# Design review: a minibinder against a Morganellaceae aminotransferase-fold enzyme

Target sequence: MTGIVREWLEQGEAEKLEQKKRRDAKARQKIVSRIFADLPHIAHPGGYFLWIPLPENVRCDAVISRLRAANIAVSPAESYAVTRDIPQAIRVAVSTLPYDDLESALMTVRDTIFYLMDL

Starting binder sequence: SPAARALSLEEQRERVREAARRRGLDPERSADLAARLVARINGAEIAQFALEPSPGGVRLTLLVRDGREYTLD

A model of the two together, with the target as the first chain:
């Protein structure tokens, strides 16, 4: 195999991997959009993450503690830019679970936030 | 709101240090990562940040207001 033909094959495999990642990320973000249709959130169609600003009456540590008890690990997040209110947030990685397990975990995250809002 | 004031770069770094201290992470390393990421994002507005443990000590992720994420550890 000549060096040019080898390069074309290697380029083609890299492009297939990138397409697969884009399709996978898009599929996961469709799940995110559906589950969080009624909650403010920040995500990117090509990203493997979800940032959820918490309502002012919902503490980040309360959300994290309850989710940890349900075996769901999320990261605490905070405002970086100056705002009059400095709301807390959580960051959720959406890259590792099978789609059904992801959907179930995201529903638990959503339901936990709704529960704490209503206290 | 006219009450809001933009934080200086040093005030922003101190916020990252305080967050690191609360999480038991290296505050100076965290502030250094923040300065390095801010330099990369070419003036884009940063909305939020997250700090996590990592094999190198700390991982910092910045969320830009346009929804993009930048990470360094």
């Amino acid at each position: 195999m000549t060096g040019i033909v080898r390069e074309w094959l290697e380029q083609g495999e890299a492009e297939k991997l990138e397409q697969k990642k884009r399709r996978d990320a898009k599929a996961r973000q469709k799940i995110v959009s559906r589950i969080f249709a009624d909650l403010p959130h920040i995500a990117h169609p090509g990203g493997y993450f979800l940032w959820i600003p918490l309502p002012e009456n919902v503490r980040c540590d309360a959300v994290i503690s309850r989710l940890r008890a349900a075996n769901i690990a999320v990261s605490p997040a905070e405002s970086y830019a100056v705002t009059r209110d400095i709301p807390q947030a959580i960051r959720v990685a959406v890259s590792t679970l099978p789609y059904d397990d992801l959907e179930s975990a995201l529903m638990t995250v959503r339901d936990t936030i709704f529960y704490l809002m209503d206290l | 709101s006219p009450a809001a004031r933009a934080l200086s770069l040093e005030e922003q770094r101190e916020r990252v240090r305080e967050a690191a201290r609360r999480r038991g992470l290296d505050p100076e390393r965290s502030a250094d990562l923040a300065a390095r990421l801010v330099a990369r994002i070419n003036g884009a507005e940063i909305a939020q940040f997250a700090l996590e443990p990592s094999p190198g000590g700390v991982r910092l992720t910045l969320l830009v207001r346009d929804g993009r994420e930048y990470t360094l550890d």

The target was a class I/II aminotransferase-fold, pyridoxal phosphate-dependent enzyme from Morganellaceae, possibly a single domain of it. The site combined an exposed stretch from Ser75 to Val82 with a neighbouring surface formed by Ile42, Phe49, Trp51 and Arg91. The 73-residue starting binder paired its first strand with the backbone of target Glu78 and Tyr80, while its first helix lay along that stretch and its other strands covered target Trp51.

All structures and binding effects described here were computed, and none was measured in a laboratory.

## 1. p.Gln48Phe/p.Phe49Met/p.Leu51Phe

In the binder's first strand, Gln48 rested on target Trp51 and Glu78, Phe49 lay along target Glu78 to Tyr80, and Leu51 grazed target Pro76. Given these replacements, predicted binding rose sharply, and the variant became the running best.

Phe48 kept the glutamine's contacts and added target Ile42, Pro53, Ser79 and Ala89. Met49 retained the backbone hydrogen bond to target Glu78, and Phe51 formed one with target Pro76, although binder Arg15 lost its bond to target Ser79. Better filling of a largely hydrophobic patch and longer strand pairing probably helped, but no replacement was isolated.

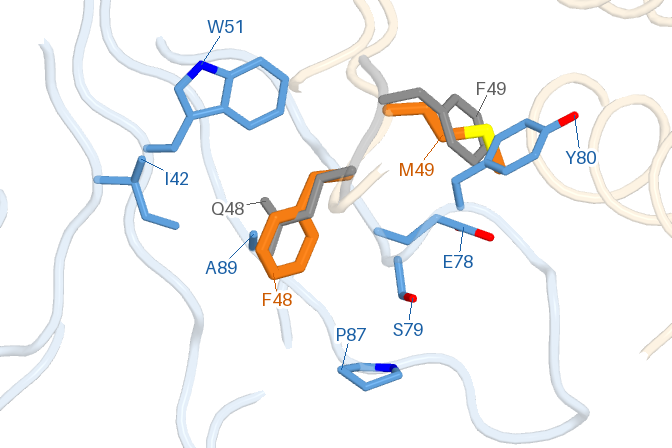
Replacements p.Gln48Phe/p.Phe49Met beside target Ile42, Trp51, Glu78 and Tyr80, with old side chains gray, new ones orange and target residues blue. Here and below, any dashes link polar atoms that lie close in one sampled model; the text goes by what most predictions agree on, which may be fewer bonds.

## 2. p.Ala4Glu/p.Ala50Phe/p.Leu63Ala

Ala4, in the binder's first helix, brushed target Thr83 and Arg84. In the strands, Ala50 met target Trp51, Ala77 and Arg91, and Leu63 met target Ile42 and Trp51. Owing to these replacements, the modelled complex weakened.

Glu4 sat near target Asp85, Phe50 exchanged target Ala77 for Ser75, and Ala63 reached only target Trp51. Binder Phe51 lost its backbone bond. Charge repulsion, or a bulky ring disturbing the strand pairing, could explain the decline.

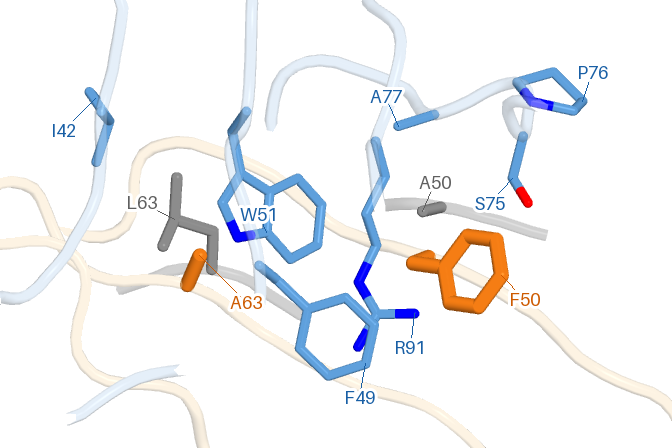
Replacements p.Ala50Phe/p.Leu63Ala beside target Ile42, Trp51, Ser75 and Arg91.

## 3. p.Ala44Pro/p.Met49Phe/p.Leu63Ala

Binder loop residue Ala44 had no lasting contact, Met49 lay against target Glu78 and Tyr80, and Leu63 touched target Ile42 and Trp51. Bearing these replacements, the binder was predicted to bind about as strongly, and the running best stayed.

Pro44 remained off the interface, Phe49 regained target Ser79, and Ala63 gave up target Ile42. Unless the effects cancelled, position 49 accepted either hydrophobic residue and binder Leu63 was dispensable.

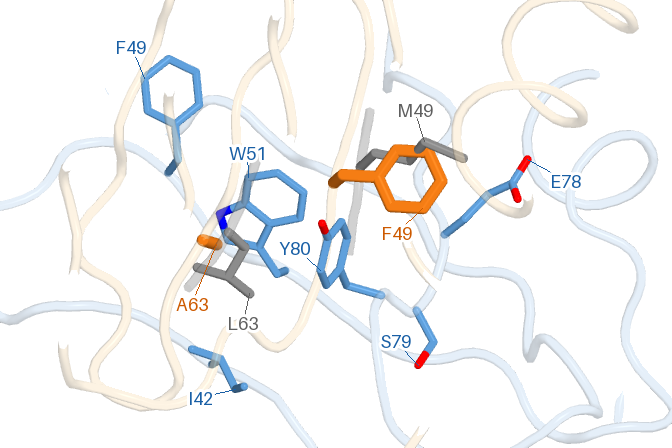
Replacements p.Met49Phe/p.Leu63Ala beside target Ile42, Trp51, Glu78 and Tyr80.

## 4. p.Val38Leu/p.Glu69Arg

Val38, in the binder's second helix, touched target Tyr80. Glu69, in its third strand, lay against target Phe49, hydrogen-bonded to target Trp51 and formed a salt bridge with target Arg91. The prediction for this pair was greatly weakened binding relative to the running best.

No reliable binding pose emerged. Placing a positive charge opposite target Arg91 was a plausible cause, though the larger leucine may also have interfered.

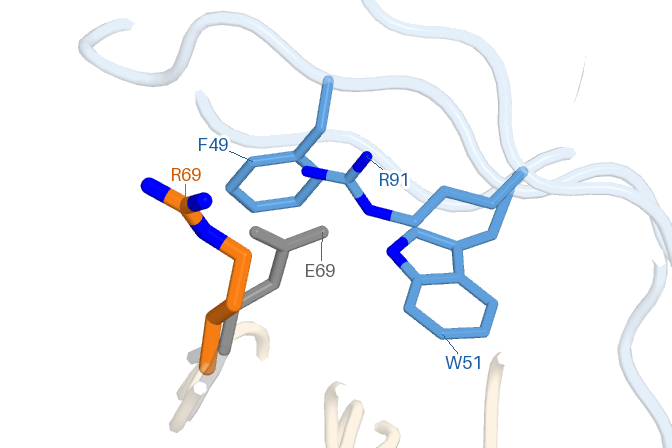
Replacement p.Glu69Arg, overlaid on the earlier pose, beside target Phe49, Trp51 and Arg91.

## 5. p.Leu7Trp/p.Ala50Met/p.Thr61Phe

Leu7, in the binder's first helix, touched target Val82 and Thr83, with a backbone bond to the former. Binder Ala50 and Thr61 both met target Trp51 and Arg91. The direction of predicted binding was steeply downward.

The binder could not be placed with confidence, so contacts offered no explanation. Every replacement added bulk, and crowding over target Trp51 and Arg91 was one possibility.

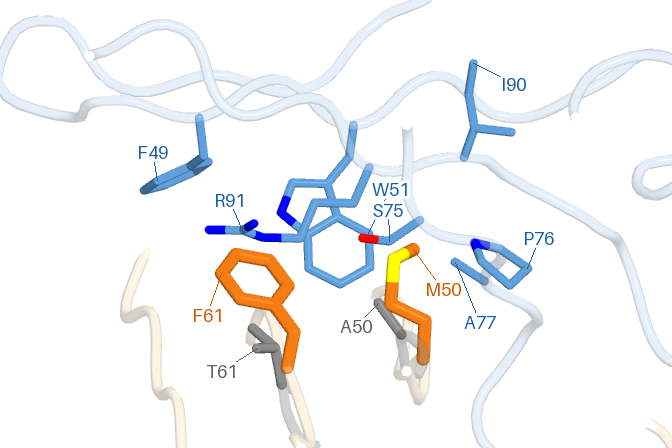
Replacements p.Ala50Met/p.Thr61Phe, overlaid on the earlier pose, beside target Trp51, Ala77 and Arg91.

## 6. p.Val16Glu/p.Ala19Phe

Along the binder's first helix, Val16 rested on target Tyr80 and Ala19 skimmed target Glu78. Given this pair, computed binding dropped sharply.

Glu16 scarcely reached target Tyr80, while Phe19 spread over target Pro76 to Glu78. Binder Arg23 lost its salt bridge to target Glu78, and binder Phe51 its backbone bond. The new ring may have displaced useful polar contacts, while the glutamate removed hydrophobic cover from the tyrosine.

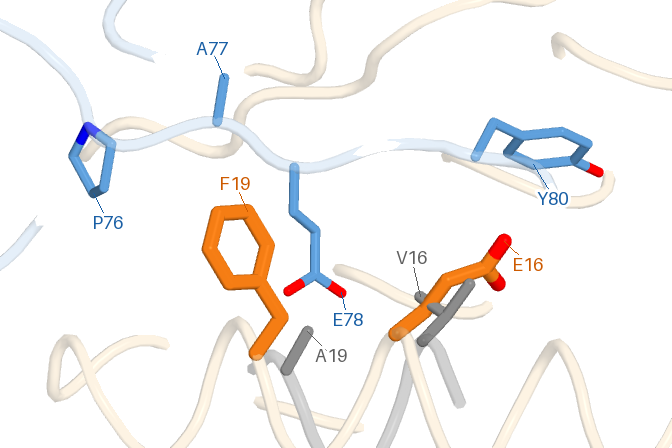
Replacements p.Val16Glu/p.Ala19Phe beside target Pro76, Ala77, Glu78 and Tyr80.

## 7. p.Val38Pro/p.Glu69Asp

Binder Val38 contacted target Tyr80, and binder Glu69 engaged target Phe49, Trp51 and Arg91. With these replacements, the predicted complex weakened greatly.

Pro38 made only marginal contact with target Tyr80. Asp69 kept the salt bridge but lost the hydrogen bond to target Trp51, and binder Phe51 lost its backbone bond. Proline may have distorted the helix, and the shorter acid may have fitted less well.

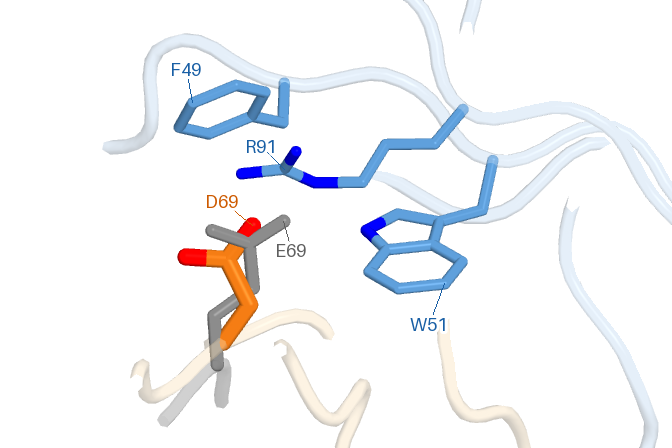
Replacement p.Glu69Asp beside target Phe49, Trp51 and Arg91.

## 8. p.Arg22Ala/p.Leu63Phe

Arg22, in the binder's first helix, formed a salt bridge with target Glu78, while Leu63 in its second strand covered target Ile42 and Trp51. Carrying this pair, the binder was expected to bind far less strongly.

Its pose was too uncertain to interpret. Alanine could not supply the salt bridge, and phenylalanine may have crowded target Trp51; either could have mattered.

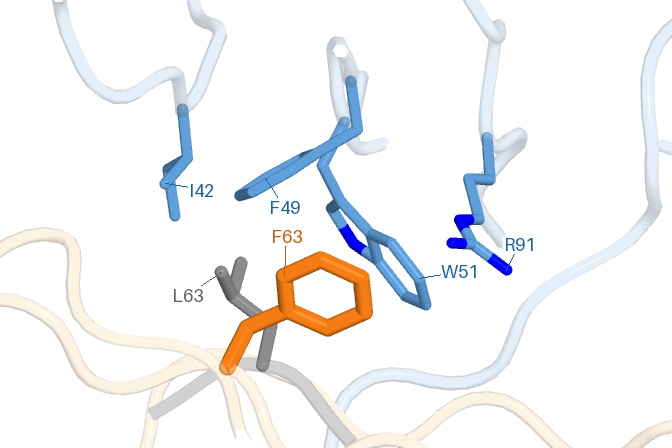
Replacement p.Leu63Phe beside target Ile42, Phe49, Trp51 and Arg91.

## 9. p.Ala6Gln/p.Gln12Arg/p.Arg23Glu

In the binder's first helix, Ala6 and Gln12 lightly touched the target loop around Val82. Binder Arg23 lay against target Pro76 and formed a salt bridge with target Glu78. For this combination, the computed verdict was much weaker binding than the running best.

No dependable arrangement was found. Charge reversal at position 23 probably turned attraction to target Glu78 into repulsion, although the accompanying replacements could not be cleared.

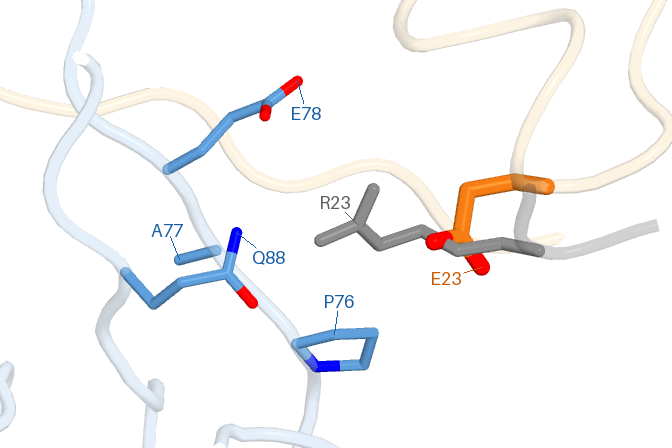
Replacement p.Arg23Glu beside target Pro76, Ala77, Glu78 and Gln88.

## 10. p.Thr61Phe/p.Leu63Ala/p.Glu69Ala

Binder Thr61, Leu63 and Glu69 all touched target Trp51, and the threonine and glutamate also met target Arg91. Predicted binding moved sharply downward.

The complex had no trustworthy pose. Since binder Ala63 had been tolerated in variant 3, suspicion fell on the lost carboxylate at 69 and the ring at 61, which variant 5 also carried.

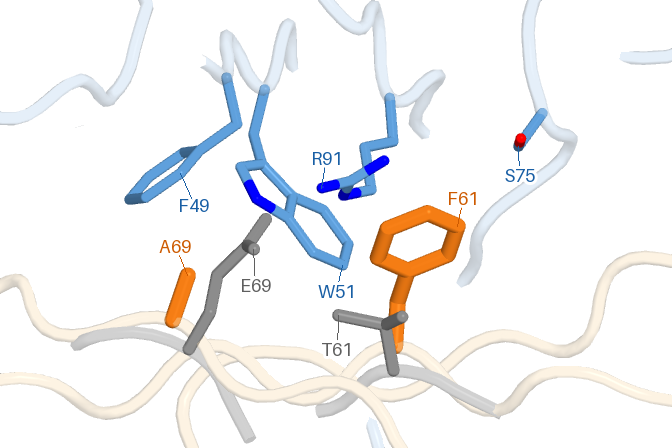
Replacements p.Thr61Phe/p.Glu69Ala, overlaid on the earlier pose, beside target Phe49, Trp51 and Arg91.

## 11. p.Ala19Gly/p.Met49Ile/p.Glu69Asp

Binder Ala19 grazed target Glu78, Met49 met target Glu78 and Tyr80, and Glu69 engaged target Phe49, Trp51 and Arg91. Given these replacements, modelled binding dropped.

Gly19 and Ile49 preserved the earlier contacts. Asp69 kept both the hydrogen bond and the salt bridge this time, but left target Phe49. These modest differences explained little, though glycine may have loosened the helix.

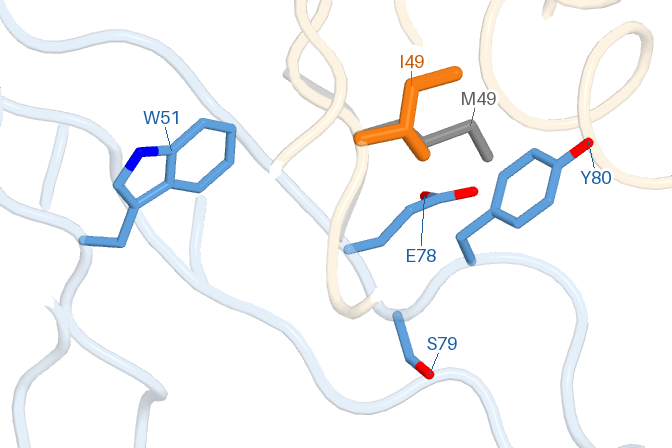
Replacement p.Met49Ile beside target Trp51, Glu78, Ser79 and Tyr80.

## 12. p.Arg23Glu/p.Phe48Gln

Binder Arg23 paired with target Glu78, and binder Phe48 filled the patch around target Ile42, Trp51, Pro53 and Ala89. Owing to these replacements, the computed complex became far weaker.

No pose could be assigned with confidence. The variant repeated the charge reversal of variant 9 and removed a ring introduced in variant 1, so repulsion and lost hydrophobic burial were both credible causes.

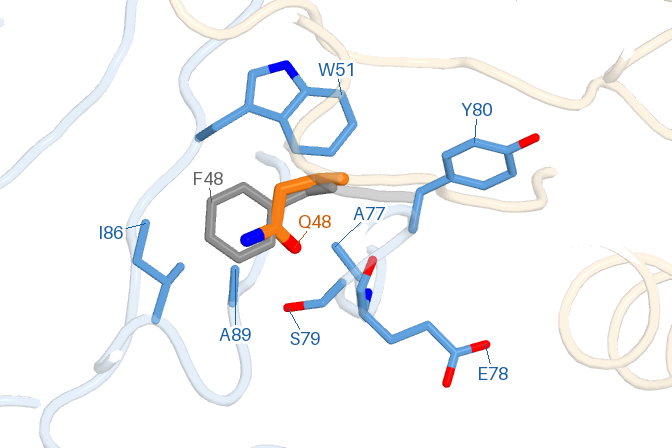
Replacement p.Phe48Gln beside target Trp51, Glu78, Ser79 and Ala89.

## 13. p.Val38Phe/p.Met49Arg

Binder Val38 and Met49 both touched target Tyr80, and the methionine's backbone paired with target Glu78. Bearing these replacements, the binder had a much lower predicted affinity.

The pose shifted, and Phe38 had no stable target contact. Arg49 gained a salt bridge to target Glu78 and a hydrogen bond to target Tyr80, but the backbone bonds from binder positions 49 and 51 disappeared. The new polar contacts apparently could not make up for the strand pairing.

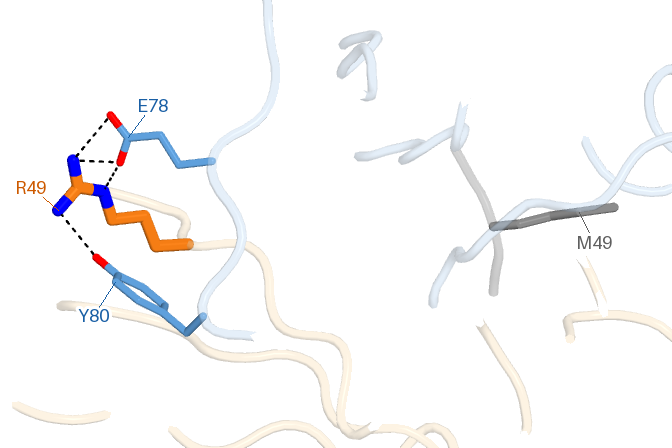
Replacement p.Met49Arg beside target Glu78 and Tyr80, with the old binder overlaid on the new pose.

## 14. p.Leu7Glu/p.Gln12Glu

Binder Leu7 contacted target Val82 and Thr83, while binder Gln12 only brushed target Tyr80 to Val82. The prediction for this pair was improved binding, and the variant became the running best.

Glu7 made no lasting contact, whereas Glu12 settled against target Tyr80 and hydrogen-bonded to it. Binder Arg15 gained a bond to that tyrosine's backbone and contact with target Val82. A closer fit around the tyrosine probably outweighed the lost leucine contacts, though either replacement could have driven it.

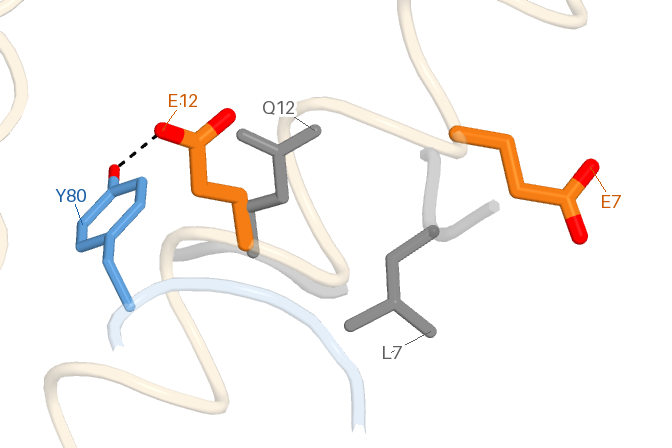
Replacements p.Leu7Glu/p.Gln12Glu and target Tyr80, with the old binder overlaid on the new pose.

## 15. p.Ile46Val/p.Phe48Tyr/p.Glu52Tyr

Binder loop residue Ile46 touched target Tyr80. In the first strand, Phe48 occupied the hydrophobic patch, and Glu52 hydrogen-bonded to target Ser75 and formed a salt bridge with target Arg91. Expected binding went steeply downward.

Val46 still touched target Tyr80. Tyr48 bonded to the backbone of target Pro87 but left target Pro53, and Tyr52 hydrogen-bonded to target Ser75 and Arg91 without the salt bridge. Losing that charge pair or burying a hydroxyl may have cost more than the new bonds returned.

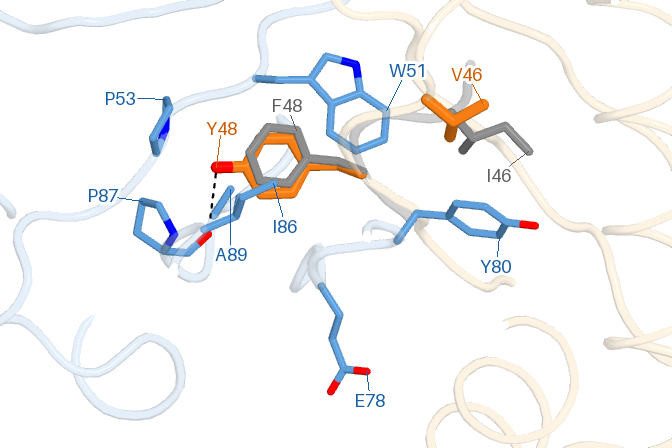
Replacements p.Ile46Val/p.Phe48Tyr beside target Trp51, Pro53, Tyr80 and Pro87.

## 16. p.Ala47Asp/p.Phe51Tyr

Binder Ala47 and Phe51 made the backbone bonds at either end of the paired strand, to target Tyr80 and Pro76 respectively. Given these replacements, predicted binding fell heavily.

The binder's placement was unreliable, leaving the cause unresolved. Both side chains became more polar, which may have unsettled the strand's position.

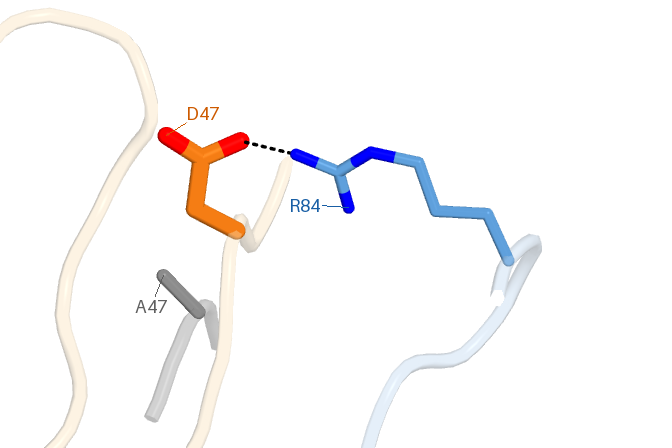
Replacement p.Ala47Asp with target Arg84.

## 17. p.Arg15Tyr/p.Ile46Val

Arg15, in the binder's first helix, bonded to the backbone of target Tyr80 and touched target Val82; binder Ile46 rested on the same tyrosine. With this pair, the modelled complex weakened greatly.

Tyr15 covered target Ser79, Tyr80 and Val82 and bonded to the serine's backbone, but binder Glu12 lost its hold on target Tyr80. The ring may have displaced the glutamate. Val46 kept its contact, yet it also featured in variant 15 and could have contributed.

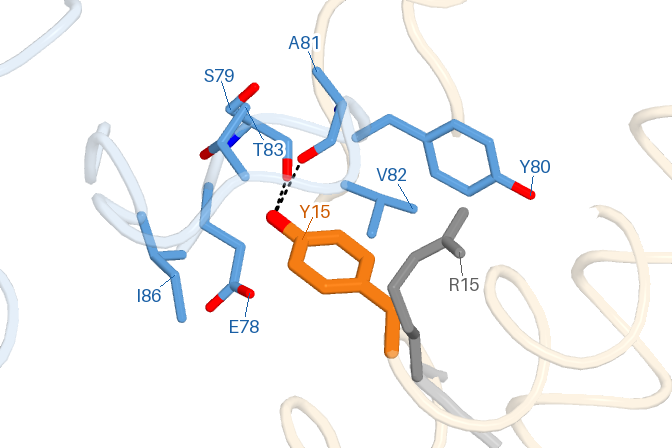
Replacement p.Arg15Tyr beside target Ser79, Tyr80 and Val82.

## 18. p.Arg15Val/p.Gly67Leu

Binder Arg15 engaged target Tyr80 and Val82, while Gly67 in the binder's third strand skimmed target His44 and Phe49. Carrying these replacements, the binder was predicted to bind far less strongly.

Val15 retained only target Val82, Leu67 leaned on target His44, and binder Leu62 lost contact with target Tyr80. As in variant 17, the bond to the tyrosine's backbone vanished, suggesting that it mattered. Replacing glycine may also have strained the binder.

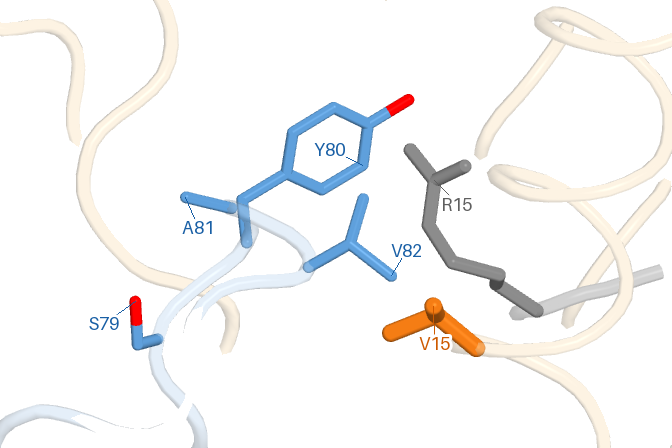
Replacement p.Arg15Val beside target Ser79, Tyr80, Ala81 and Val82.

## 19. p.Arg23Leu/p.Ala47Arg/p.Phe48Ala

Binder Arg23 met target Pro76 and Glu78, binder Ala47 paired with the backbone of target Tyr80, and binder Phe48 filled the hydrophobic patch. The computed verdict was greatly weakened binding relative to the running best.

Leu23 kept target Pro76 without the salt bridge, Arg47 touched target Ile42 but lost the backbone bond, and Ala48 reached only target Trp51. Binder Arg15 also let go of the target loop. The decline probably reflected these losses together.

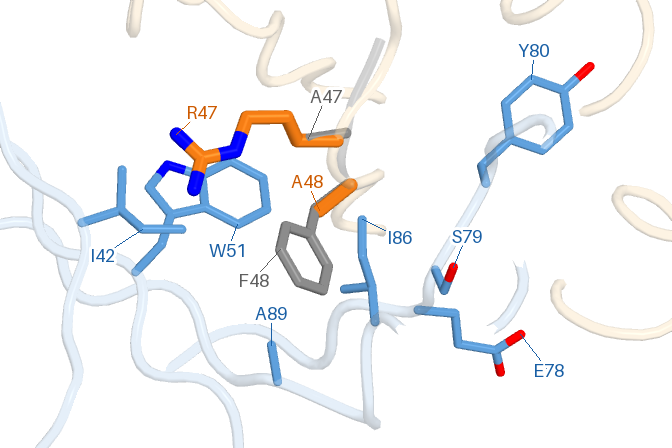
Replacements p.Ala47Arg/p.Phe48Ala beside target Ile42, Trp51, Tyr80 and Ala89.

## The resulting design

Variant 14 was the best overall, with far better predicted binding than the start and a confidently modelled interface. It carried p.Leu7Glu/p.Gln12Glu/p.Gln48Phe/p.Phe49Met/p.Leu51Phe.

Final binder sequence: SPAARAESLEEERERVREAARRRGLDPERSADLAARLVARINGAEIAFMAFEPSPGGVRLTLLVRDGREYTLD

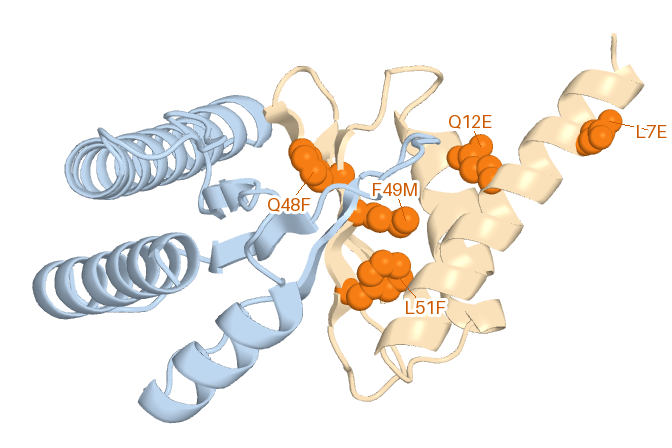
The whole final complex, with the target pale blue, the binder pale orange and side chains that differ from the start as orange spheres.

## What this target wants from a binder

Because replacements always came in groups, the preferences at single positions remained inferences. The predictions favored a strand paired through binder positions 47, 49 and 51 with the backbone of target Tyr80, Glu78 and Pro76. That strand did best with alanine at 47, methionine or phenylalanine at 49, phenylalanine at 51, and another phenylalanine at 48 to fill the patch around target Ile42, Trp51, Pro53 and Ala89.

Around the strand, the predictions favored complementary charges: binder Arg22 and Arg23 facing target Glu78, and binder Glu52 and Glu69 facing target Arg91. Target Tyr80 was best served by hydrophobic contact from binder Ile46, Met49 and Leu62, together with hydrogen bonds from binder Glu12 and Arg15.

They disfavored variants that removed or reversed those charges, shortened binder Glu69, replaced binder Val38 or Phe48, or put bulky residues at binder positions 19, 50 or 61. Added contacts did not improve predicted binding where they came at the expense of the strand pairing or the salt bridges.